This site on topoisomerase II from Pseudomonadota posed a problem of mixed chemistry. Positively charged arginine and lysine side chains lay among aromatic rings, aliphatic groups and exposed backbone, so a binder had to accommodate charge, nonpolar surface and hydrogen-bonding groups within one footprint.

Target sequence: MNNKLPIQRIRFRLAIPAEKYLAYYQGNAKDIAVHSEDNRNVRFPASAIRQFLTHDGIFGRFEIQFDENNKLIGVSLID

Starting antibody Fv: VH: QVQLVQSGAEVKKPGASVKVSCKAFGYTFTGYLIHWVRQAPGQGLEWVGWINPDHGVTSYAQKFQGRVTMTRDTSISTAYMELSRLRSDDTAVYYCARTSNGPNALDIWGQGTMVTVSS VL: DIQMTQSPSSVSASVGDRVTIACRASESIVYELNWYQQRPGKAPQLLIYAADKLQSGVPSRFSGSGSGTDFTLTINSLQPEDFATYYCQQLFHPGDTFGGGTKLEIK

Predicted starting complex, target first:
Amino acid sequence: MNNKLPIQRIRFRLAIPAEKYLAYYQGNAKDIAVHSEDNRNVRFPASAIRQFLTHDGIFGRFEIQFDENNKLIGVSLID
Amino acid sequence: QVQLVQSGAEVKKPGASVKVSCKAFGYTFTGYLIHWVRQAPGQGLEWVGWINPDHGVTSYAQKFQGRVTMTRDTSISTAYMELSRLRSDDTAVYYCARTSNGPNALDIWGQGTMVTVSS
Amino acid sequence: DIQMTQSPSSVSASVGDRVTIACRASESIVYELNWYQQRPGKAPQLLIYAADKLQSGVPSRFSGSGSGTDFTLTINSLQPEDFATYYCQQLFHPGDTFGGGTKLEIK
């Protein structure tokens, strides 16, 4: 357990109109790709951010957390 | 301390509507989706839909489109599910449940509300 | 809609046994698979999330594994309170589909 890599925290901004988000979530490719603030390309399931969906879409600065096996274990809106 | 408390059992006739409430305690109500899941007697769990209590955005299972409406009142931390044009096969226990953020786990469940539809 | 198939639909076992329950998705759900326990007359309770993560307060005799389409729940050294119905649920695709359930009965 203590030999595992630390939890990774990756921050990025989203500005996804509602119709575009639904296309990810309801479409065949259910991953969202983002470019992080520390210059990494990151993919995660669209389902992970659905709680932030408004009638306008998903907007803001987010932090996602991945475990040592690259499984998403947390998402938060940070501003 | 975190819990969801649902309204009491209902007996309805075919063609009527029922509105079930789900009151949240011990957490920030608007920060988590509320799901509705039903279970007919002796049967498995069936997803009905979810509501985002912050903005009122909903998603319904196709089977219930046009008959279900999910709403909330944030001033009393309460979610509602209304099912119209009831049929006998709508007889079930209706659960509300909160989803966790990120992993989408239904980590807190209400006690269930029995809705019986009979002539 | 995605289909979730659980097997077996029921299993008889004794206290102290090891039981494995399977859940298969009709399309890949990556790892977005939860397991719930439901005792008779009670609401379901979350056991496992993200395929293999143990929910807080759940005994360590429960474990989950799998990814993609094939998932398992394992219960080591069954206890009397473990006789219940178990459900998987996918949350990757819209519809948040539950499996049909596996009833675990005392032998």
């Amino acid at each position: 357990m203590n030999n595992k890599l630390p939890i990774q925290r990756i921050r990025f901004r989203l500005a996804i109109p509602a119709e575009k988000y639904l296309a990810y979530y309801q479409g065949n490719a259910k991953d969202i790709a983002v470019h992080s603030e520390d210059n990494r390309n990151v993919r995660f399931p669209a389902s992970a951010i659905r709680q932030f969906l408004t009638h306008d879409g998903i907007f803001g600065r987010f932090e996602i957390q991945f475990d040592e096996n690259n499984k998403l274990i947390g998402v938060s809106l940070i501003d | 301390q975190v819990q969801l408390v649902q309204s009491g059992a209902e007996v309805k006739k075919p063609g009527a509507s029922v509105k079930v409430s789900c009151k949240a305690f011990g957490y920030t109500f608007t920060g988590y989706l509320i799901h509705w899941v039903r279970q007919a007697p002796g049967q498995g769990l069936e997803w009905v839909g979810w509501i985002n209590p912050d903005h009122g955005v909903t998603s319904y299972a196709q089977k219930f489109q046009g008959r279900v409406t999910m709403t909330r009142d944030t001033s009393i931390s309460t979610a509602y599910m209304e099912l119209s044009r009831l049929r006998s096969d709508d007889t079930a226990v209706y659960y509300c449940a909160r989803t966790s953020n990120g992993p989408n786990a239904l980590d807190i469940w209400g006690q269930g509300t029995m809705v019986t539809v009979s002539s | 809609d995605i289909q979730m198939t659980q097997s077996p639909s029921s299993v008889s076992a004794s206290v102290g046994d090891r039981v494995t329950i399977a859940c298969r998705a009709s399309e890949s759900i990556v790892y977005e698979l939860n397991w719930y326990q439901q005792r008779p007359g009670k609401a379901p309770q979350l056991l496992i999330y993200a395929a293999d993560k143990l929910q807080s307060g759940v005994p360590s005799r429960f474990s989950g594994s799998g990814s993609g389409t094939d998932f398992t729940l394992t219960i080591n050294s069954l206890q009397p309170e473990d006789f219940a119905t178990y459900y998987c649920q996918q949350l990757f695709h819209p519809g948040d589909t539950f499996g049909g359930g596996t009833k675990l009965e005392i032998k």

Nothing was measured in the lab; both the structures and the effects of mutations were computed. Residues are numbered sequentially along each chain, not by an antibody scheme.

At the start, the heavy chain covered target R50, Q51 and L53 through H55. The light chain reached target Y25, Q26, K30, P45 and K71, and shared target S47 and R50 with the heavy chain. Each round mutated the incumbent, the best design so far, and was judged against it.

In round 1, heavy-chain T99E + light-chain F92Y was predicted to stabilize the complex and became the incumbent. In CDR-H3, threonine had made no steady contact, whereas glutamate formed a salt bridge with target R50, already paired with light-chain D96. In CDR-L3, tyrosine kept a ring against target P45 and exchanged packing on target K30 for hydrogen bonds to target D31 and the A29 backbone. Either new polar group could have supplied the gain.

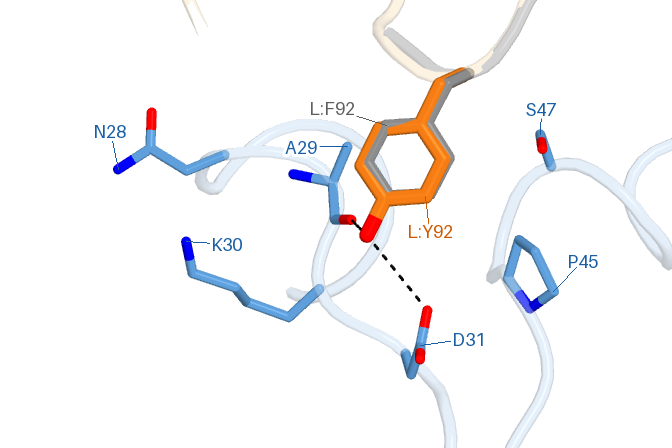
Light-chain F92Y, old side chain in gray and new in orange, with target A29, K30, D31 and P45 in blue. Dashes in these pictures mark polar contacts in a single prediction; some don't hold up in repeat predictions, and the text doesn't count them.

Round 2 tried heavy-chain V57G, which was predicted to destabilize the complex and was dropped. This CDR-H2 valine had rested against target L53, T54 and H55, and glycine held none of them. Heavy-chain H55 gained a hydrogen bond to the target L53 backbone, apparently too little to repay the lost packing.

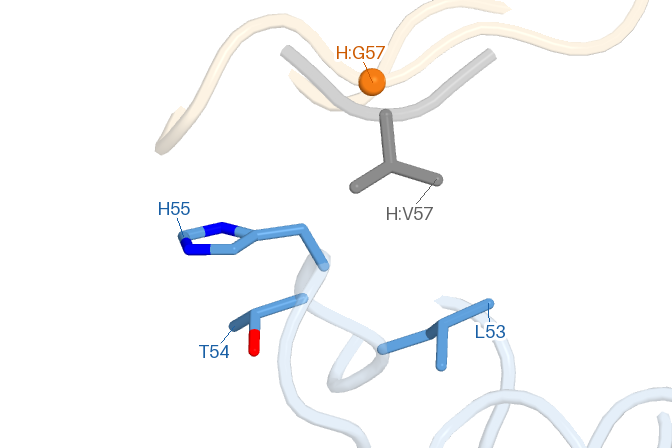
Heavy-chain V57G beside target L53, T54 and H55.

Heavy-chain N101Q, in round 3, left predicted stability about the same, so the incumbent stayed. The CDR-H3 asparagine had only grazed target Q51, I73 and V75. The longer glutamine settled against target Q51, but extending the same amide seemed to add little.

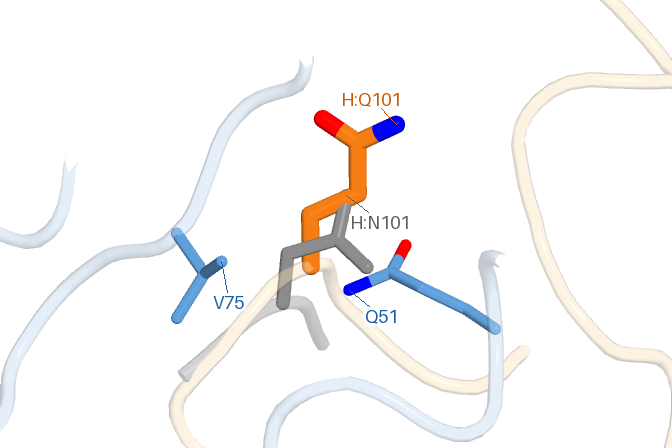
Heavy-chain N101Q with target Q51 and V75.

Round 4 combined heavy-chain N104D + light-chain D96G and was predicted to destabilize the complex severely. The CDR-H3 asparagine had hydrogen-bonded to the target S47 backbone, and the CDR-L3 aspartate had paired with target R50. The variant could not be placed reliably on the target and was discarded. Removing the salt bridge and replacing an amide with an acid were both plausible costs.

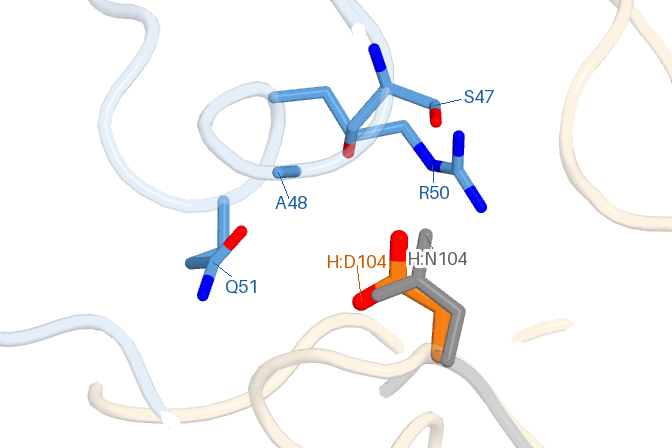
Heavy-chain N104D with target S47, A48, R50 and Q51.

For heavy-chain G31L + light-chain D96P, round 5 predicted a large destabilization, and neither was kept. The CDR-H1 glycine had just brushed target Q51, and no dependable bound structure showed where leucine would go. Proline removed a partner of target R50 and may have strained CDR-L3. Together with round 4, this suggested that light-chain D96 mattered, though it was never mutated alone.

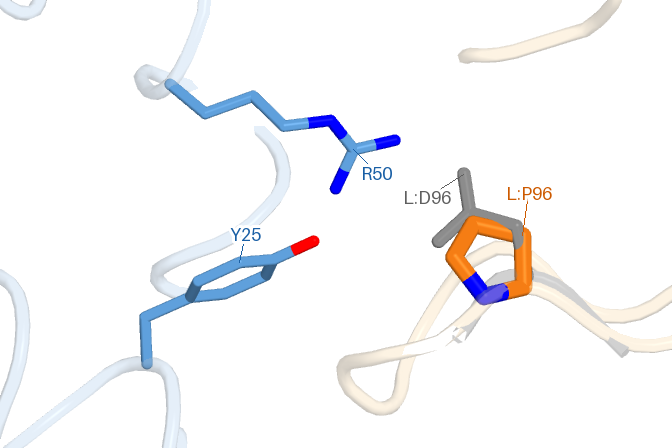
Light-chain D96P with target Y25 and R50.

In round 6, heavy-chain V57H + light-chain P94I was predicted to destabilize the complex, leaving the incumbent in place. Histidine retained target T54 and H55 but lost L53, while isoleucine in CDR-L3 lay against target Y25 and Q26 as proline had. Light-chain K53 picked up packing on target D67 and a salt bridge to E68. A polar ring may have fitted less well than the compact valine, although the isoleucine could also have contributed.

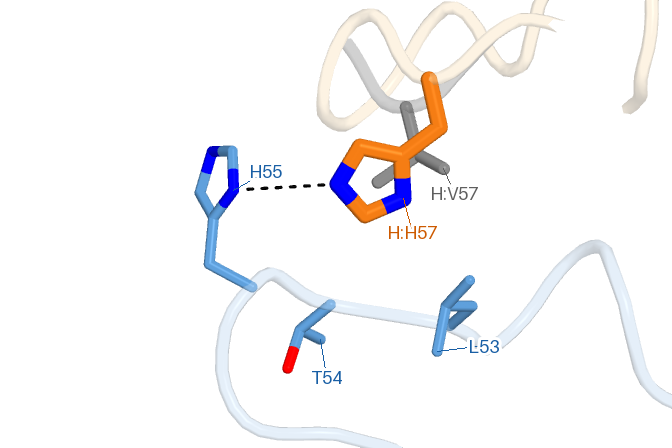
Heavy-chain V57H beside target L53, T54 and H55.

Light-chain Y31R+D52E followed in round 7, with a predicted loss of stability that ruled it out. The CDR-L1 tyrosine had lain along target K71 and hydrogen-bonded to the L72 backbone. Arginine lost that bond and brought a positive charge near the lysine, a likely source of repulsion. Glutamate preserved the CDR-L2 salt bridge to target K71, but the light-chain A50 backbone lost its hydrogen bond to that residue.

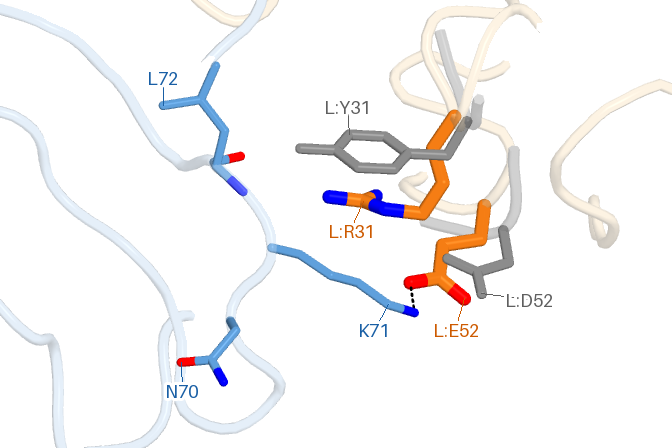
Light-chain Y31R+D52E with target N70, K71 and L72.

Round 8, light-chain Y31D+P94L, was also predicted to destabilize the complex and was set aside. Aspartate touched target K71 without forming a salt bridge or keeping the bond to target L72. Leucine met the same target Y25 and Q26 as proline. A complementary charge was perhaps no substitute for the tyrosine's broad ring, but the leucine's share was unknown.

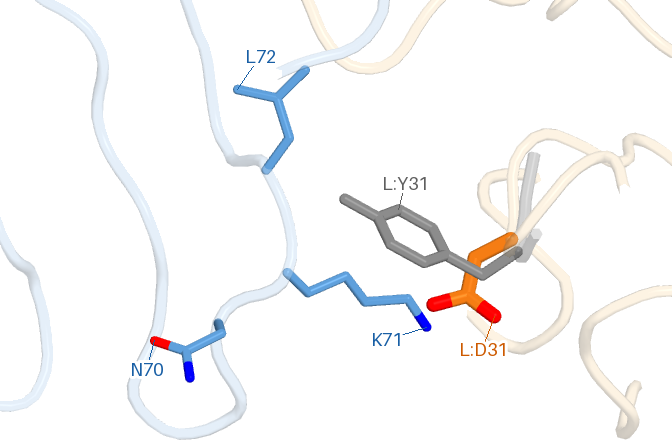
Light-chain Y31D with target N70, K71 and L72.

Round 9 introduced heavy-chain H55S + light-chain L91V, predicted to stabilize the complex, and both were carried forward. The CDR-H2 histidine had simply leaned on target T54. Serine kept that contact and added a hydrogen bond to the target L53 backbone, a role suited to a small hydroxyl side chain. The CDR-L3 valine, like leucine, bonded to target S47 through its backbone. Heavy-chain N104 also gained packing on target R50, and light-chain K53 on target D67, so the benefit may have been distributed.

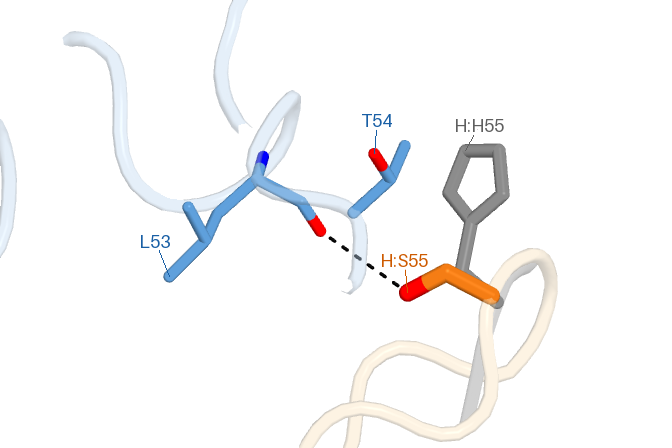
Heavy-chain H55S beside target L53 and T54.

With heavy-chain L33F + light-chain D52L in round 10, the complex was predicted to be strongly destabilized, and the incumbent held. The CDR-H1 leucine had packed against target R50 and Q51, and the aspartate had paired with target K71. No trustworthy binding geometry emerged. Phenylalanine may have crowded the interface, while leucine had no charge to offer the lysine.

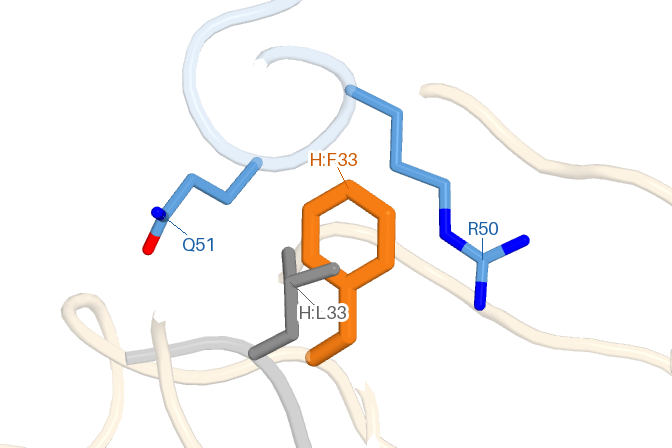
Heavy-chain L33F with target R50 and Q51.

Round 11 made the single mutation light-chain P94W, which was predicted to stabilize the complex and joined the incumbent. Tryptophan covered target Y25 and Q26, as proline had. Around it, heavy-chain W50 gained packing and a hydrogen bond with target Y25, and light-chain E27 formed a salt bridge with target K30. The broad indole may have seated this edge better. Isoleucine and leucine had been tried here only alongside other mutations, so a need for aromaticity remained unproven.

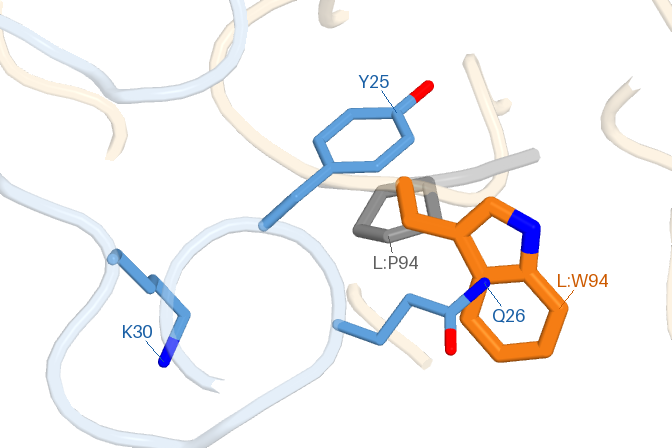
Light-chain P94W with target Y25, Q26 and K30.

Light-chain A50E+H93W, in round 12, was predicted to destabilize the complex sharply and was rejected. The CDR-L3 histidine had hydrogen-bonded to the target Y25 backbone while nestling against Q26, G27 and K30. Tryptophan lay instead on target N28 and A29, perhaps too large for the original niche. In CDR-L2, glutamate kept alanine's backbone bond to target K71 and added packing on K71 and L72. However, light-chain Y31 lost its bond to target L72, and light-chain K53 its contact with target I73.

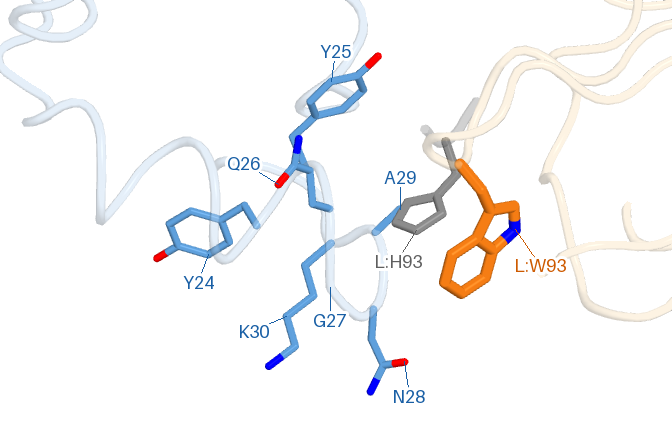
Light-chain H93W with target Y24 through K30.

Round 13 paired heavy-chain G102W + light-chain H93L, and a large predicted destabilization left the incumbent unchanged. The CDR-H3 glycine had skimmed target A48, Q51 and L72 through V75, which suggested little room for an indole. Leucine could not reproduce the histidine's side-chain hydrogen bond. Both explanations were tentative because the variant's placement was too uncertain to interpret.

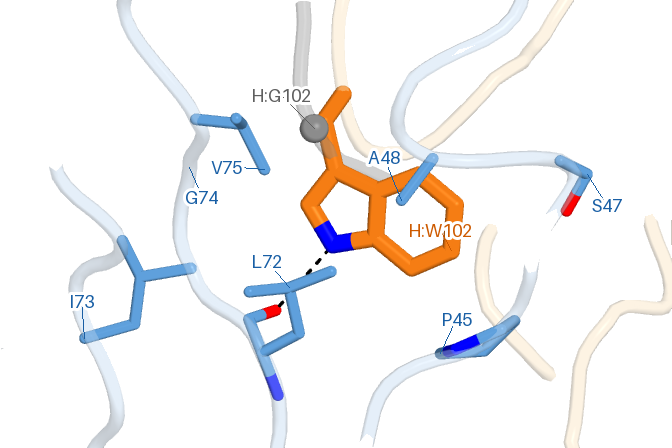
Heavy-chain G102W with target A48 and L72 through V75.

In round 14, light-chain Y31F+H93D was predicted to destabilize the complex greatly and was not retained. Phenylalanine stayed on target K71 but lacked the hydroxyl that had bonded to target L72. Aspartate kept only contact with target K30, forming no salt bridge and giving up Y25, Q26 and G27. Every replacement of light-chain H93 had accompanied a large loss, which implicated the histidine without isolating it.

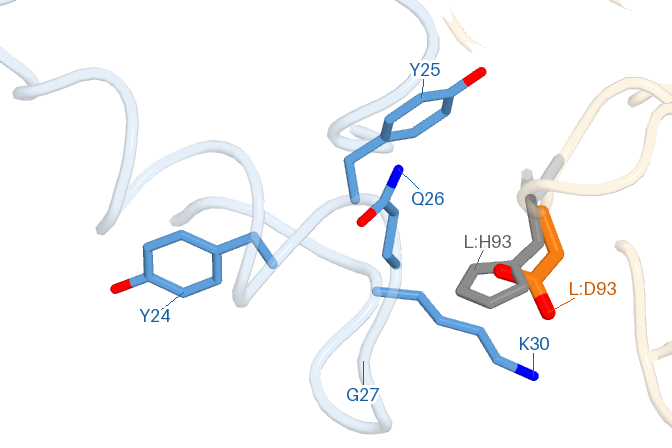
Light-chain H93D with target Y25, Q26, G27 and K30.

Heavy-chain N101Y + light-chain K53T came in round 15, was predicted to stabilize the complex, and was adopted. The asparagine had by then engaged target Q51 through packing and a hydrogen bond. Tyrosine spread across target Q51, F52 and S76 and bonded to the L77 backbone, a reach that glutamine had lacked and a plausible source of the gain. In CDR-L2, threonine traded lysine's packing and its salt bridge with target D67 for a hydrogen bond to target K71, possibly easing repulsion between the lysines. Elsewhere, the heavy-chain S55 backbone bonded to target H55, and light-chain A50 packed against target K71. Light-chain Y92 lost packing on target D31, and light-chain Y31 lost its bond to target L72, which therefore appeared dispensable here.

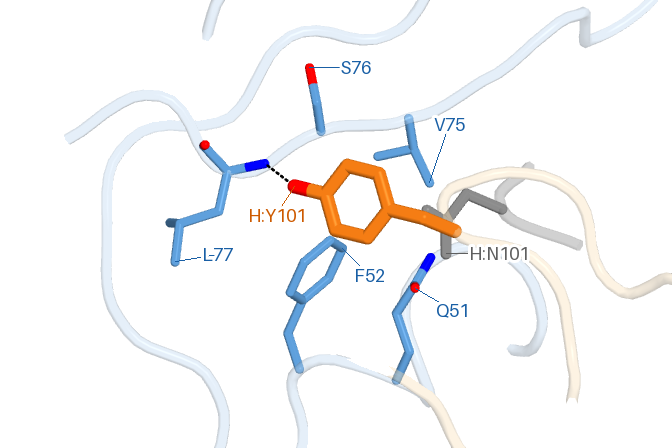
Heavy-chain N101Y with target Q51, F52, S76 and L77.

That variant was the best overall, with a confidently modelled interface and a complex predicted to be far more stable than the starting one. It carried heavy-chain H55S+T99E+N101Y and light-chain K53T+L91V+F92Y+P94W.

Final design: VH: QVQLVQSGAEVKKPGASVKVSCKAFGYTFTGYLIHWVRQAPGQGLEWVGWINPDSGVTSYAQKFQGRVTMTRDTSISTAYMELSRLRSDDTAVYYCARESYGPNALDIWGQGTMVTVSS VL: DIQMTQSPSSVSASVGDRVTIACRASESIVYELNWYQQRPGKAPQLLIYAADTLQSGVPSRFSGSGSGTDFTLTINSLQPEDFATYYCQQVYHWGDTFGGGTKLEIK

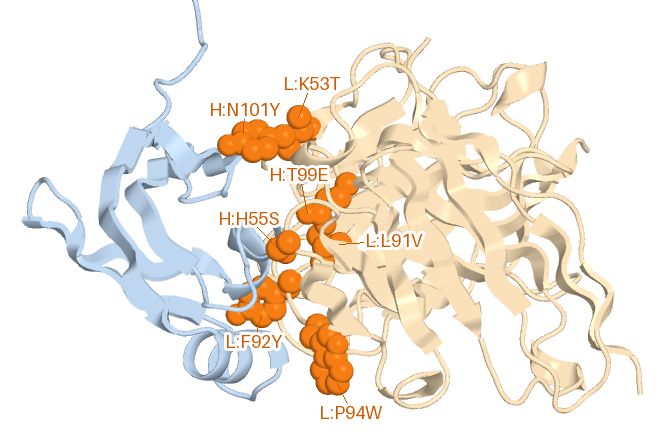
The whole final complex, with the target in pale blue, the binder in pale orange and side chains that differ from the start as orange spheres.

The predictions favored acids facing the target's basic residues: heavy-chain E99 and light-chain D96 at target R50, and light-chain D52 at target K71. Exposed target backbone was served by hydrogen-bonding side chains at heavy-chain N52, S55 and N104 and light-chain H93. Compact aliphatic groups suited heavy-chain L33 and V57, while aromatic rings suited heavy-chain Y101 and light-chain Y31, Y92 and W94. Of these preferences, only heavy-chain V57 and light-chain W94 were isolated by single mutations; the rest were inferred from paired changes or contacts.

The predictions argued against removing those acids, placing positive charge beside target K71, stripping the side chain from heavy-chain V57, adding bulk at heavy-chain L33 or G102, and replacing light-chain H93. They favored keeping that closely fitted polar network and extending it with rings and hydroxyls where the target surface had room.